User: What surface does this nanobody cover on its target, an IS1 family transposase from Mesorhizobium sp., or possibly one domain of it?

Target: MTIPLDLSDADLTFACPYCAHPLVKRGSWFKVVSRYRCEKCQSEVRIGYPDKLKLFDHYKRQNGQRPR

Starting nanobody: QVQLVESGGGLVQAGGSLRLSCAVSGRISENNALGWFRQAPGKEREFVATINWLGTVTLYADSVKGRFTISRDTAKNMVFLQMNSLKIEDTALYYCAVLDARLLVFGDYLGAVDYWGQGTQVTVSS

The predicted pose of the binder on its target:
């Protein structure tokens, strides 16, 4: 698992793809969790290894490109 | 591999209407959303609207709420932007985009874009 260590303690937001309800968890949580159930719509949401890499890459780019 | 082709841009008088279309080719999934962004001269590219895979969740920038409507035809893999009551400040290059619906955060949709179209120009005259 090649996830940047500097994001382990950051709060990351992952939206339910079905209803957009947000999930806010530490990066360390996302490193180990492969699925969760959306608390709004009850759909099971899978978070595969490629999805985790994309999430962390997104936040790395977002932090470098955040509005001023 | 995903390709996006926008159409429907043009010159229109203030108060008029225009409908943009975007044909999406390639493979996308329920984890994707489709959206529209725009960039006016001298300004940063900004979010306009997004619609989820099922067409059941839409979001709009405050500046276009009530005037613009995003929709999609899931059978034809197309997304549309109906623009009504156009204003001079709506003049911009309009981009179709495929986003990761799971990475959307309020106020920062640009970072969730996976694929961009080439854009279609909308010019609103007085």
């Amino acid at each position: 698992m090649t996830i940047p260590l500097d994001l382990s303690d950051a709060d990351l937001t992952f939206a339910c793809p079905y209803c957009a309800h947000p999930l806010v968890k530490r990066g360390s949580w996302f490193k180990v969790v492969s699925r969760y159930r959306c608390e709004k719509c009850q759909s099971e949401v899978r978070i595969g290894y490629p999805d985790k890499l994309k999430l962390f890459d997104h936040y790395k780019r977002q932090n470098g490109q955040r509005p001023r | 591999q995903v390709q996006l082709v926008e159409s429907g841009g043009g010159l229109v008088q203030a108060g008029g209407s225009l409908r943009l279309s975007c044909a999406v080719s390639g493979r996308i999934s329920e984890n994707n959303a489709l959206g529209w962004f725009r960039q006016a001269p001298g300004k940063e590219r900004e979010f306009v609207a997004t619609i989820n895979w099922l067409g059941t969740v839409t979001l709009y920038a405050d500046s276009v709420k009530g005037r613009f409507t995003i929709s999609r035809d899931t059978a034809k893999n197309m997304v549309f932007l109906q623009m009504n009551s156009l204003k001079i400040e709506d003049t911009a290059l309009y981009y179709c985009a495929v986003l990761d619906a799971r990475l959307l955060v309020f106020g920062d949709y640009l970072g969730a874009v996976d694929y961009w179209g080439q854009g279609t120009q909308v010019t609103v005259s007085s």

Advisor: It covers the target's strand and loop around T13 to C19, plus a helical face from D51 to Q62, mostly through CDR3. Numbering runs sequentially along each chain, without an antibody scheme. All structures and binding changes here are computed, not measured.

User: Swaps are always in the nanobody, then. How does L104W with D108T, in CDR3, stack up against the start?

Advisor: Roughly level, as predicted. Neither side chain at 104 holds a contact. T108 gives up a hydrogen bond to the target's Q62, while the binder's Y109 meets the target's H58. The start remains the working design.

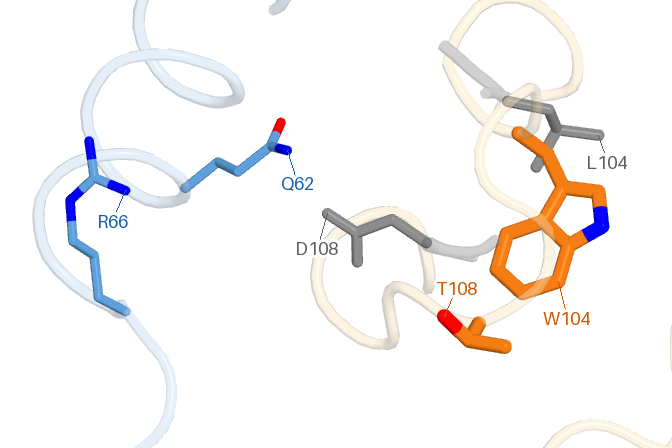
L104W and D108T near target Q62 and R66, with old side chains gray, new ones orange and target residues blue. These views use one predicted model apiece and draw its polar contacts as dashes; the text goes by what most predictions agree on, which may be fewer bonds.

User: Do N52L, L103F, V105S and G111S together strengthen, weaken or preserve binding?

Advisor: Strengthen it, by this estimate, so all four are kept. In CDR2, L52 trades a hydrogen bond to the target's Y18 backbone for packing against Y18, C19 and A20. F103 retains target K54 and L55 and adds H58. S105 leaves target T13, S111 only grazes H58, and the binder's D108 loses its Q62 bond. Broader nonpolar contact may help, but the credit is shared.

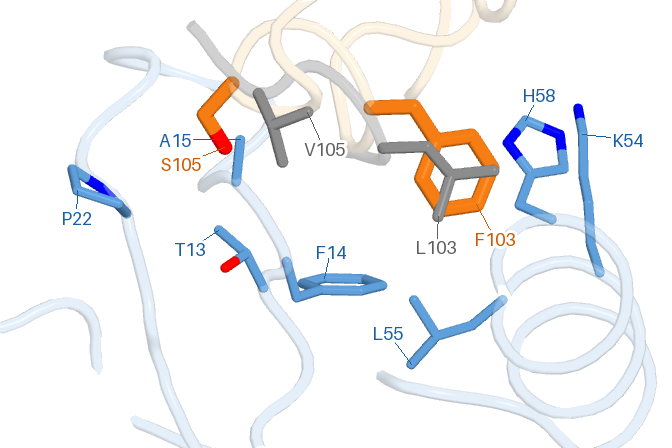
L103F and V105S with target T13, K54, L55 and H58.

User: Would S29D with N32H, in CDR1, tighten or loosen the grip?

Advisor: Tighten it, the prediction says, and both join the working design. Neither position touches the target steadily before or after, and the binder's E30 loses a hydrogen bond to target Y18, so contacts don't explain the gain.

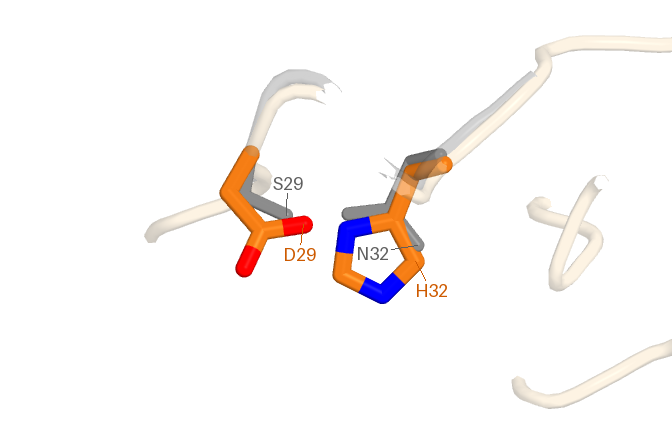
S29D and N32H, with no target residue close enough to draw.

User: Is R102H, in CDR3, expected to keep, gain or lose binding?

Advisor: Likely to lose it, so arginine stays. Histidine preserves contact with the target's F14 and P17 and the backbone hydrogen bond to A15. Being shorter and mostly neutral, it drops the salt bridge to D51, the probable cost.

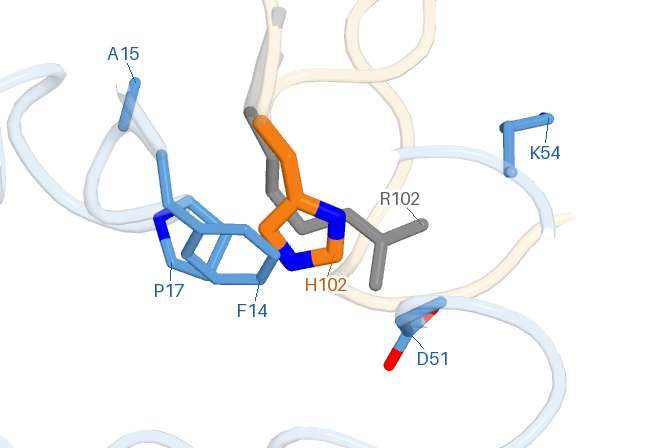
R102H with target F14, A15, P17 and D51.

User: How does F103Y compare with the working design?

Advisor: Far behind in predicted binding. Tyrosine still lies against the target's K54 and L55, also touches F14 and H58, and hydrogen-bonds to the D51 backbone. Those contacts don't explain the drop, though burying a hydroxyl may be costly.

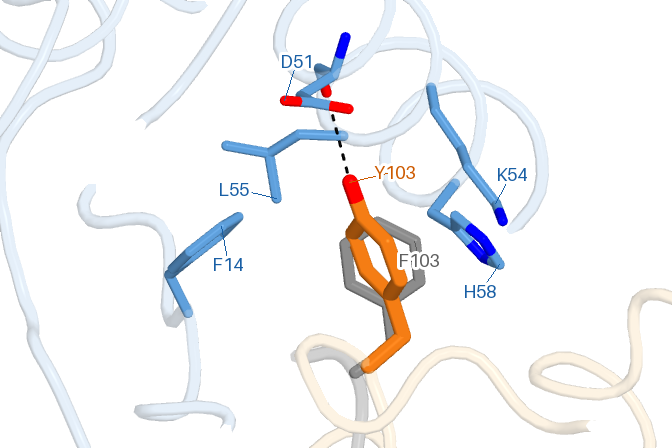
F103Y with target F14, D51, K54, L55 and H58.

User: What is your estimate for F103W with S105D?

Advisor: Much weaker predicted binding. The former contacts, F103 with target K54 and L55 and S105 with T13 in this comparison, give way to an uncertain placement. Extra bulk or the new charge could be responsible.

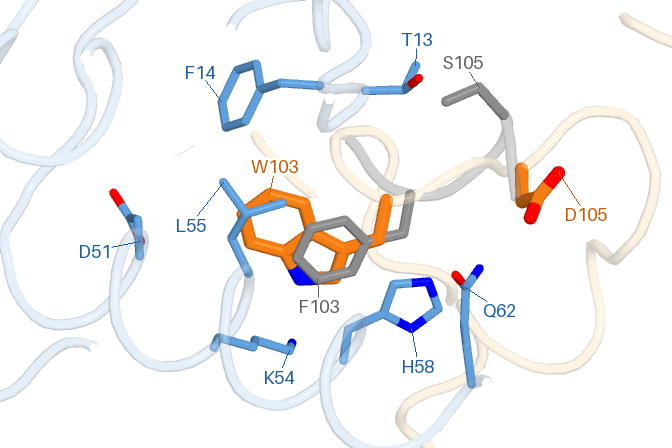
F103W and S105D with target T13, K54 and L55.

User: Would L54I, in CDR2, tighten the grip?

Advisor: It loosens it, in the model. Both side chains touch the target's Y18, but the binder's L52 loses target A20. Isoleucine branches nearer the backbone, which may disturb its neighbors.

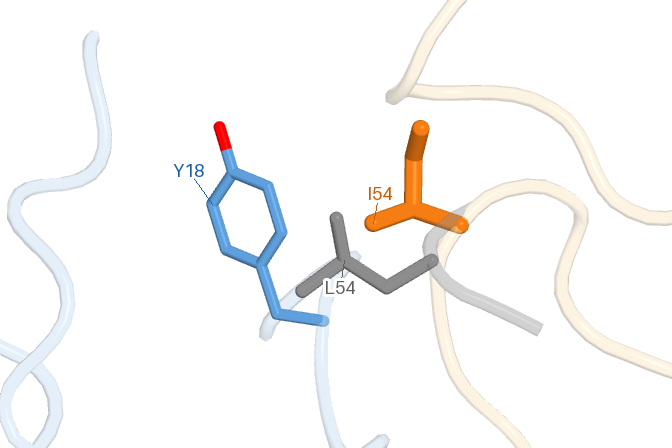
L54I beside target Y18.

User: And is L54I combined with D100T, in CDR3, expected to gain or lose?

Advisor: Likely to lose binding. I54 now leaves the target's Y18, and neutral T100 forfeits the salt bridge to target K54, despite new hydrogen bonds elsewhere. Since L54I alone also falls behind, D100T's share is unclear.

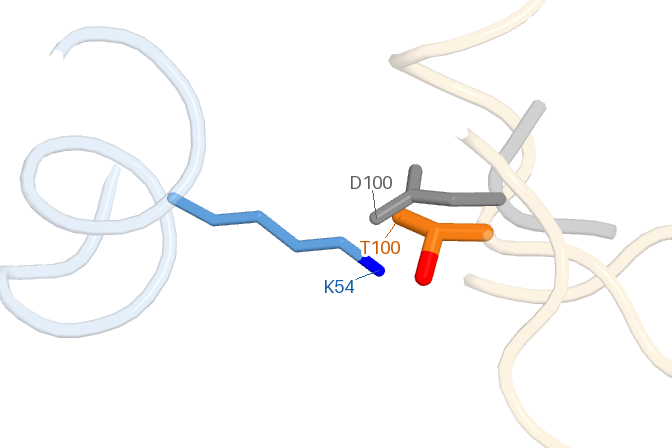
D100T beside target K54.

User: How does E30T, in CDR1, stack up?

Advisor: Behind the working design, by prediction. Threonine rests against the target's Y18, as glutamate does, and adds a hydrogen bond to it. The contacts leave this loss unexplained.

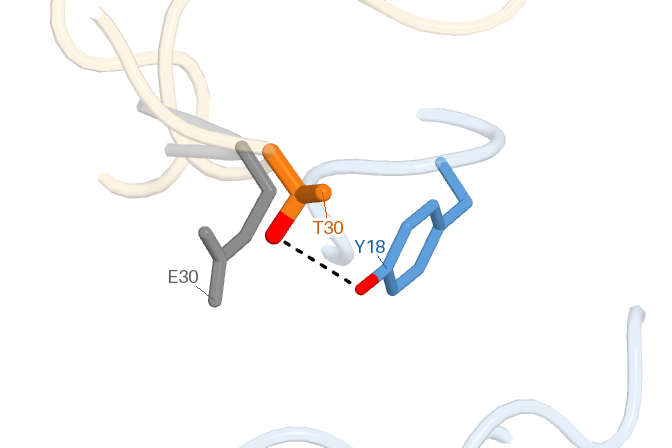
E30T beside target Y18.

User: Does F106G, in CDR3, strengthen or weaken binding?

Advisor: It strengthens it greatly, by this estimate, and is carried forward. The ring's contacts with target H58 and Y59 disappear, while the binder's S111 gains a hydrogen bond to target Q62. Perhaps losing bulk and gaining flexibility lets the loop settle better.

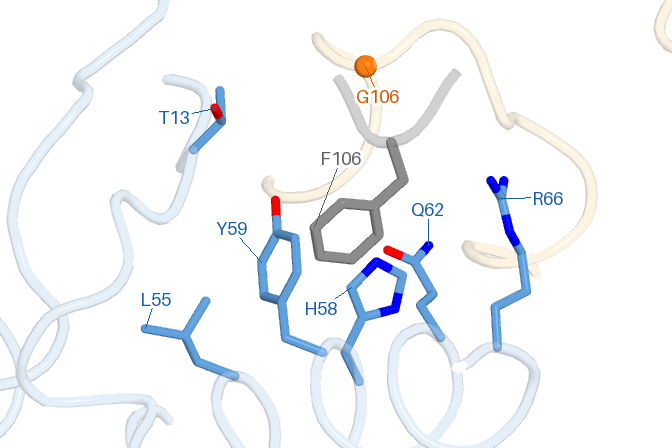
F106G with target H58, Y59 and Q62.

User: What would E30I with F103G do to the grip?

Advisor: Loosen it sharply, the model suggests. No reliable pose emerges to compare with E30 on target Y18 and F103 on K54, L55 and H58. Removing that ring could leave a gap, but neither swap is isolated.

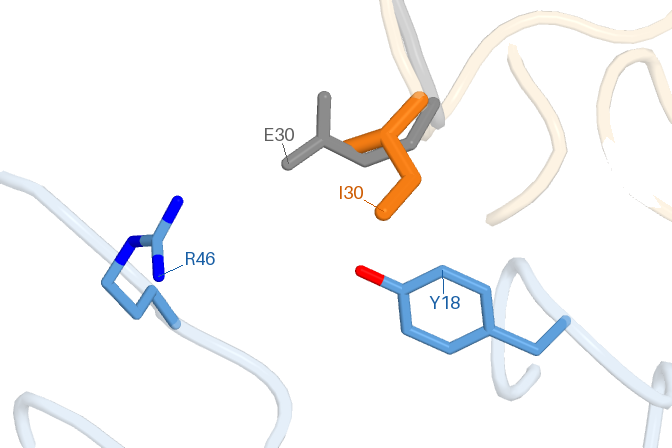
E30I with target Y18 and R46, the variant laid onto the earlier design's pose.

User: Is F103L, restoring the starting residue, expected to keep binding?

Advisor: It is likely to lose some. Leucine reaches the same target residues, K54, L55 and H58, so the flat, larger ring probably fits that helix face better.

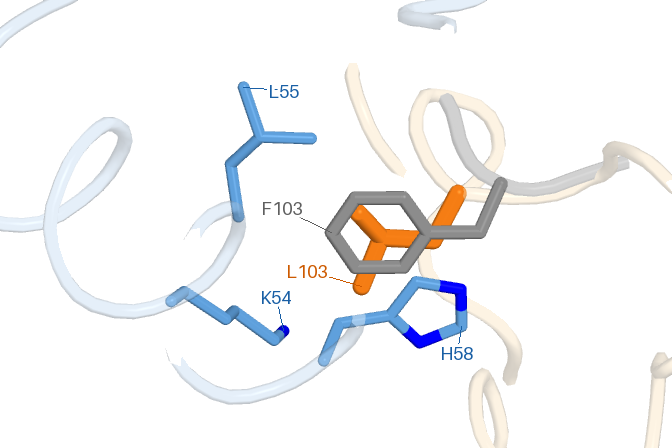
F103L with target K54, L55 and H58.

User: Where does A101M with F103Y, both in CDR3, stand?

Advisor: Far behind, as computed. A101 ordinarily sits against target P17 and F103 against the helix, but this variant cannot be placed dependably. F103Y already fares badly alone, so methionine's effect is unknown.

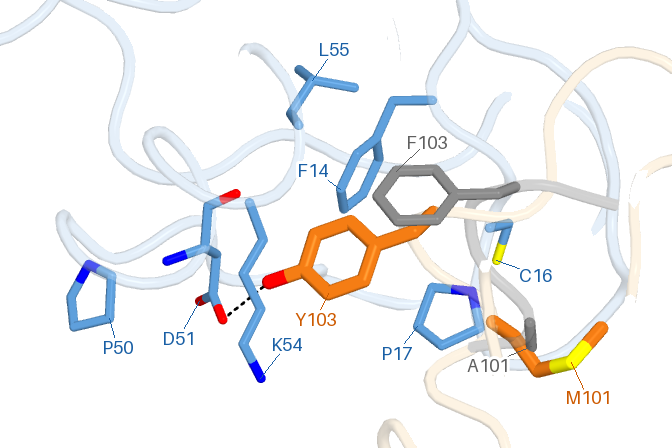
A101M and F103Y with target P17, K54 and L55.

User: What is the estimate for N31H, V57Y, R102I and D114W together?

Advisor: Predicted binding weakens greatly. H31 gains a hydrogen bond to target D51, and Y57 extends from target C19 to A20. But I102 and W114 abandon salt bridges to the target's D51 and K54, respectively, and some packing elsewhere is lost. The missing charge pairs are plausible causes, though no single swap can be blamed.

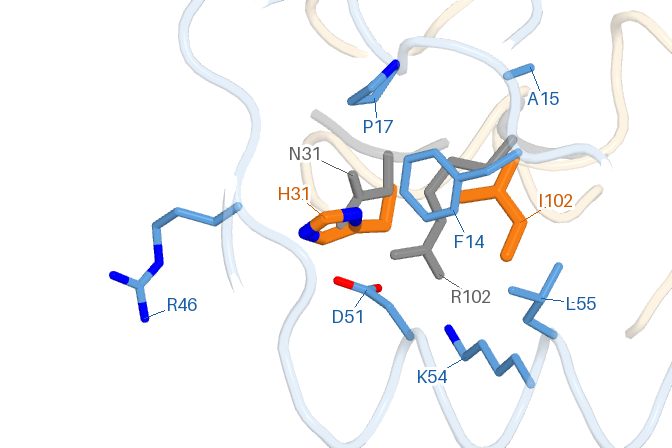
R102I and N31H with target F14, A15, D51 and L55.

User: Would D108H tighten or loosen the grip?

Advisor: Neither, likely, in this model, so the working design stands. Aspartate only brushes the target's Q62 and histidine makes no lasting contact, leaving little at stake.

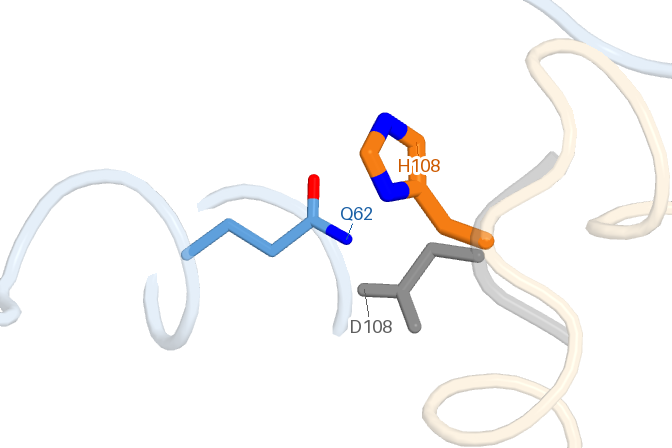
D108H near target Q62.

User: Is A101L expected to gain or lose binding?

Advisor: Likely to lose a great deal. Alanine's methyl group fits against the target's P17, whereas with leucine the model finds no trustworthy arrangement. The space is probably too small.

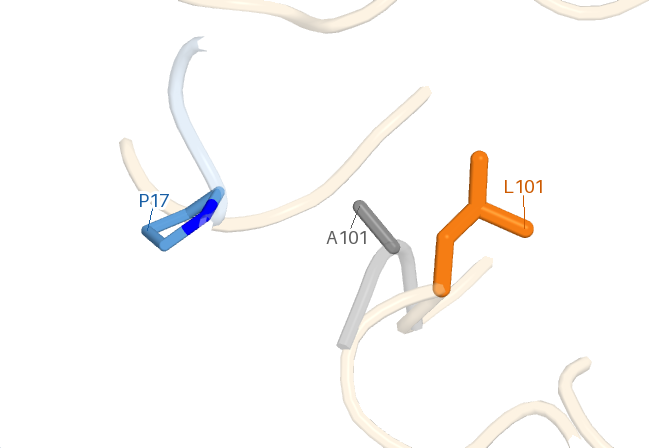
A101L beside target P17.

User: How do E30P, L54I, R102K and F103W stack up together?

Advisor: Far behind, by prediction. They alter two binder residues touching target Y18, the arginine paired with D51 and the ring on the helix. The resulting pose is too uncertain to say whether lysine could replace arginine.

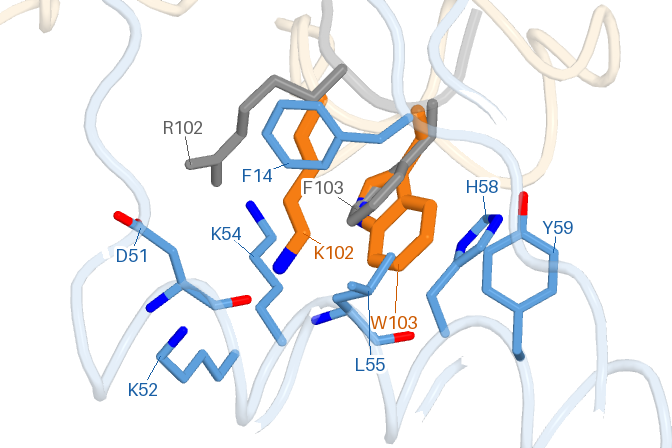
R102K and F103W with target F14, D51, K54 and L55, the variant laid onto the earlier design's pose.

User: Does D100E strengthen, weaken or preserve binding?

Advisor: It weakens it greatly, by this estimate. Both acids form a salt bridge with target K54, and the binder's R102 even ends up clear of that like charge. Contacts don't explain the loss, although the extra methylene might strain the local geometry.

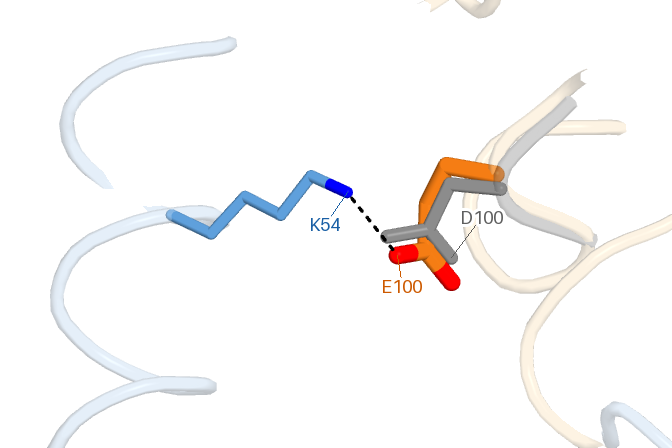
D100E beside target K54.

User: Which design comes out best overall?

Advisor: The working design from the F106G step, which also carries S29D, N32H, N52L, L103F, V105S and G111S. Its predicted binding is far better than the start's, with moderate confidence in the interface.

Final sequence: QVQLVESGGGLVQAGGSLRLSCAVSGRIDENHALGWFRQAPGKEREFVATILWLGTVTLYADSVKGRFTISRDTAKNMVFLQMNSLKIEDTALYYCAVLDARFLSGGDYLSAVDYWGQGTQVTVSS

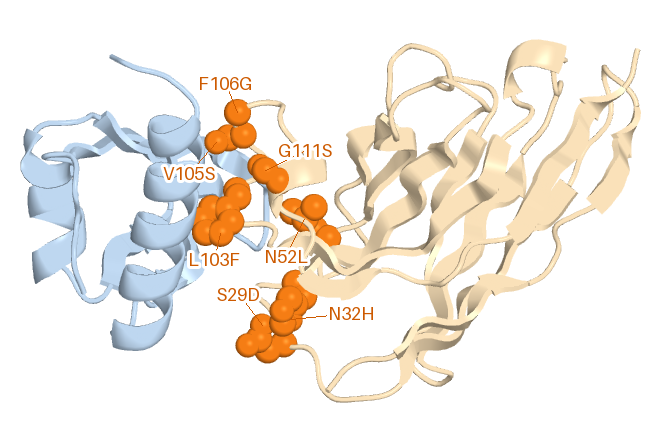
The final complex, target pale blue and binder pale orange, with side chains that differ from the start as orange spheres.

User: So what does this target want from a binder?

Advisor: The predictions favor a closely fitted CDR3. Binder position 100 wants aspartate, which pairs with target K54, as does the binder's D114. Position 101 wants a small alanine against target P17, 102 an arginine reaching target D51, and 103 a phenylalanine across target K54, L55 and H58. Glycine is favored over phenylalanine at 106, with the binder's S111 then bonding to target Q62.

Around the edge, the binder's E30, L52, L54 and V57 cover the target's Y18, C19 and A20, largely through packing. Position 108 appears tolerant. The predictions argue against lengthening 100, enlarging 101, removing the charge at 102, replacing the ring at 103, or using threonine at 30 or isoleucine at 54. An extra hydrogen bond or contact does not by itself bring better predicted binding.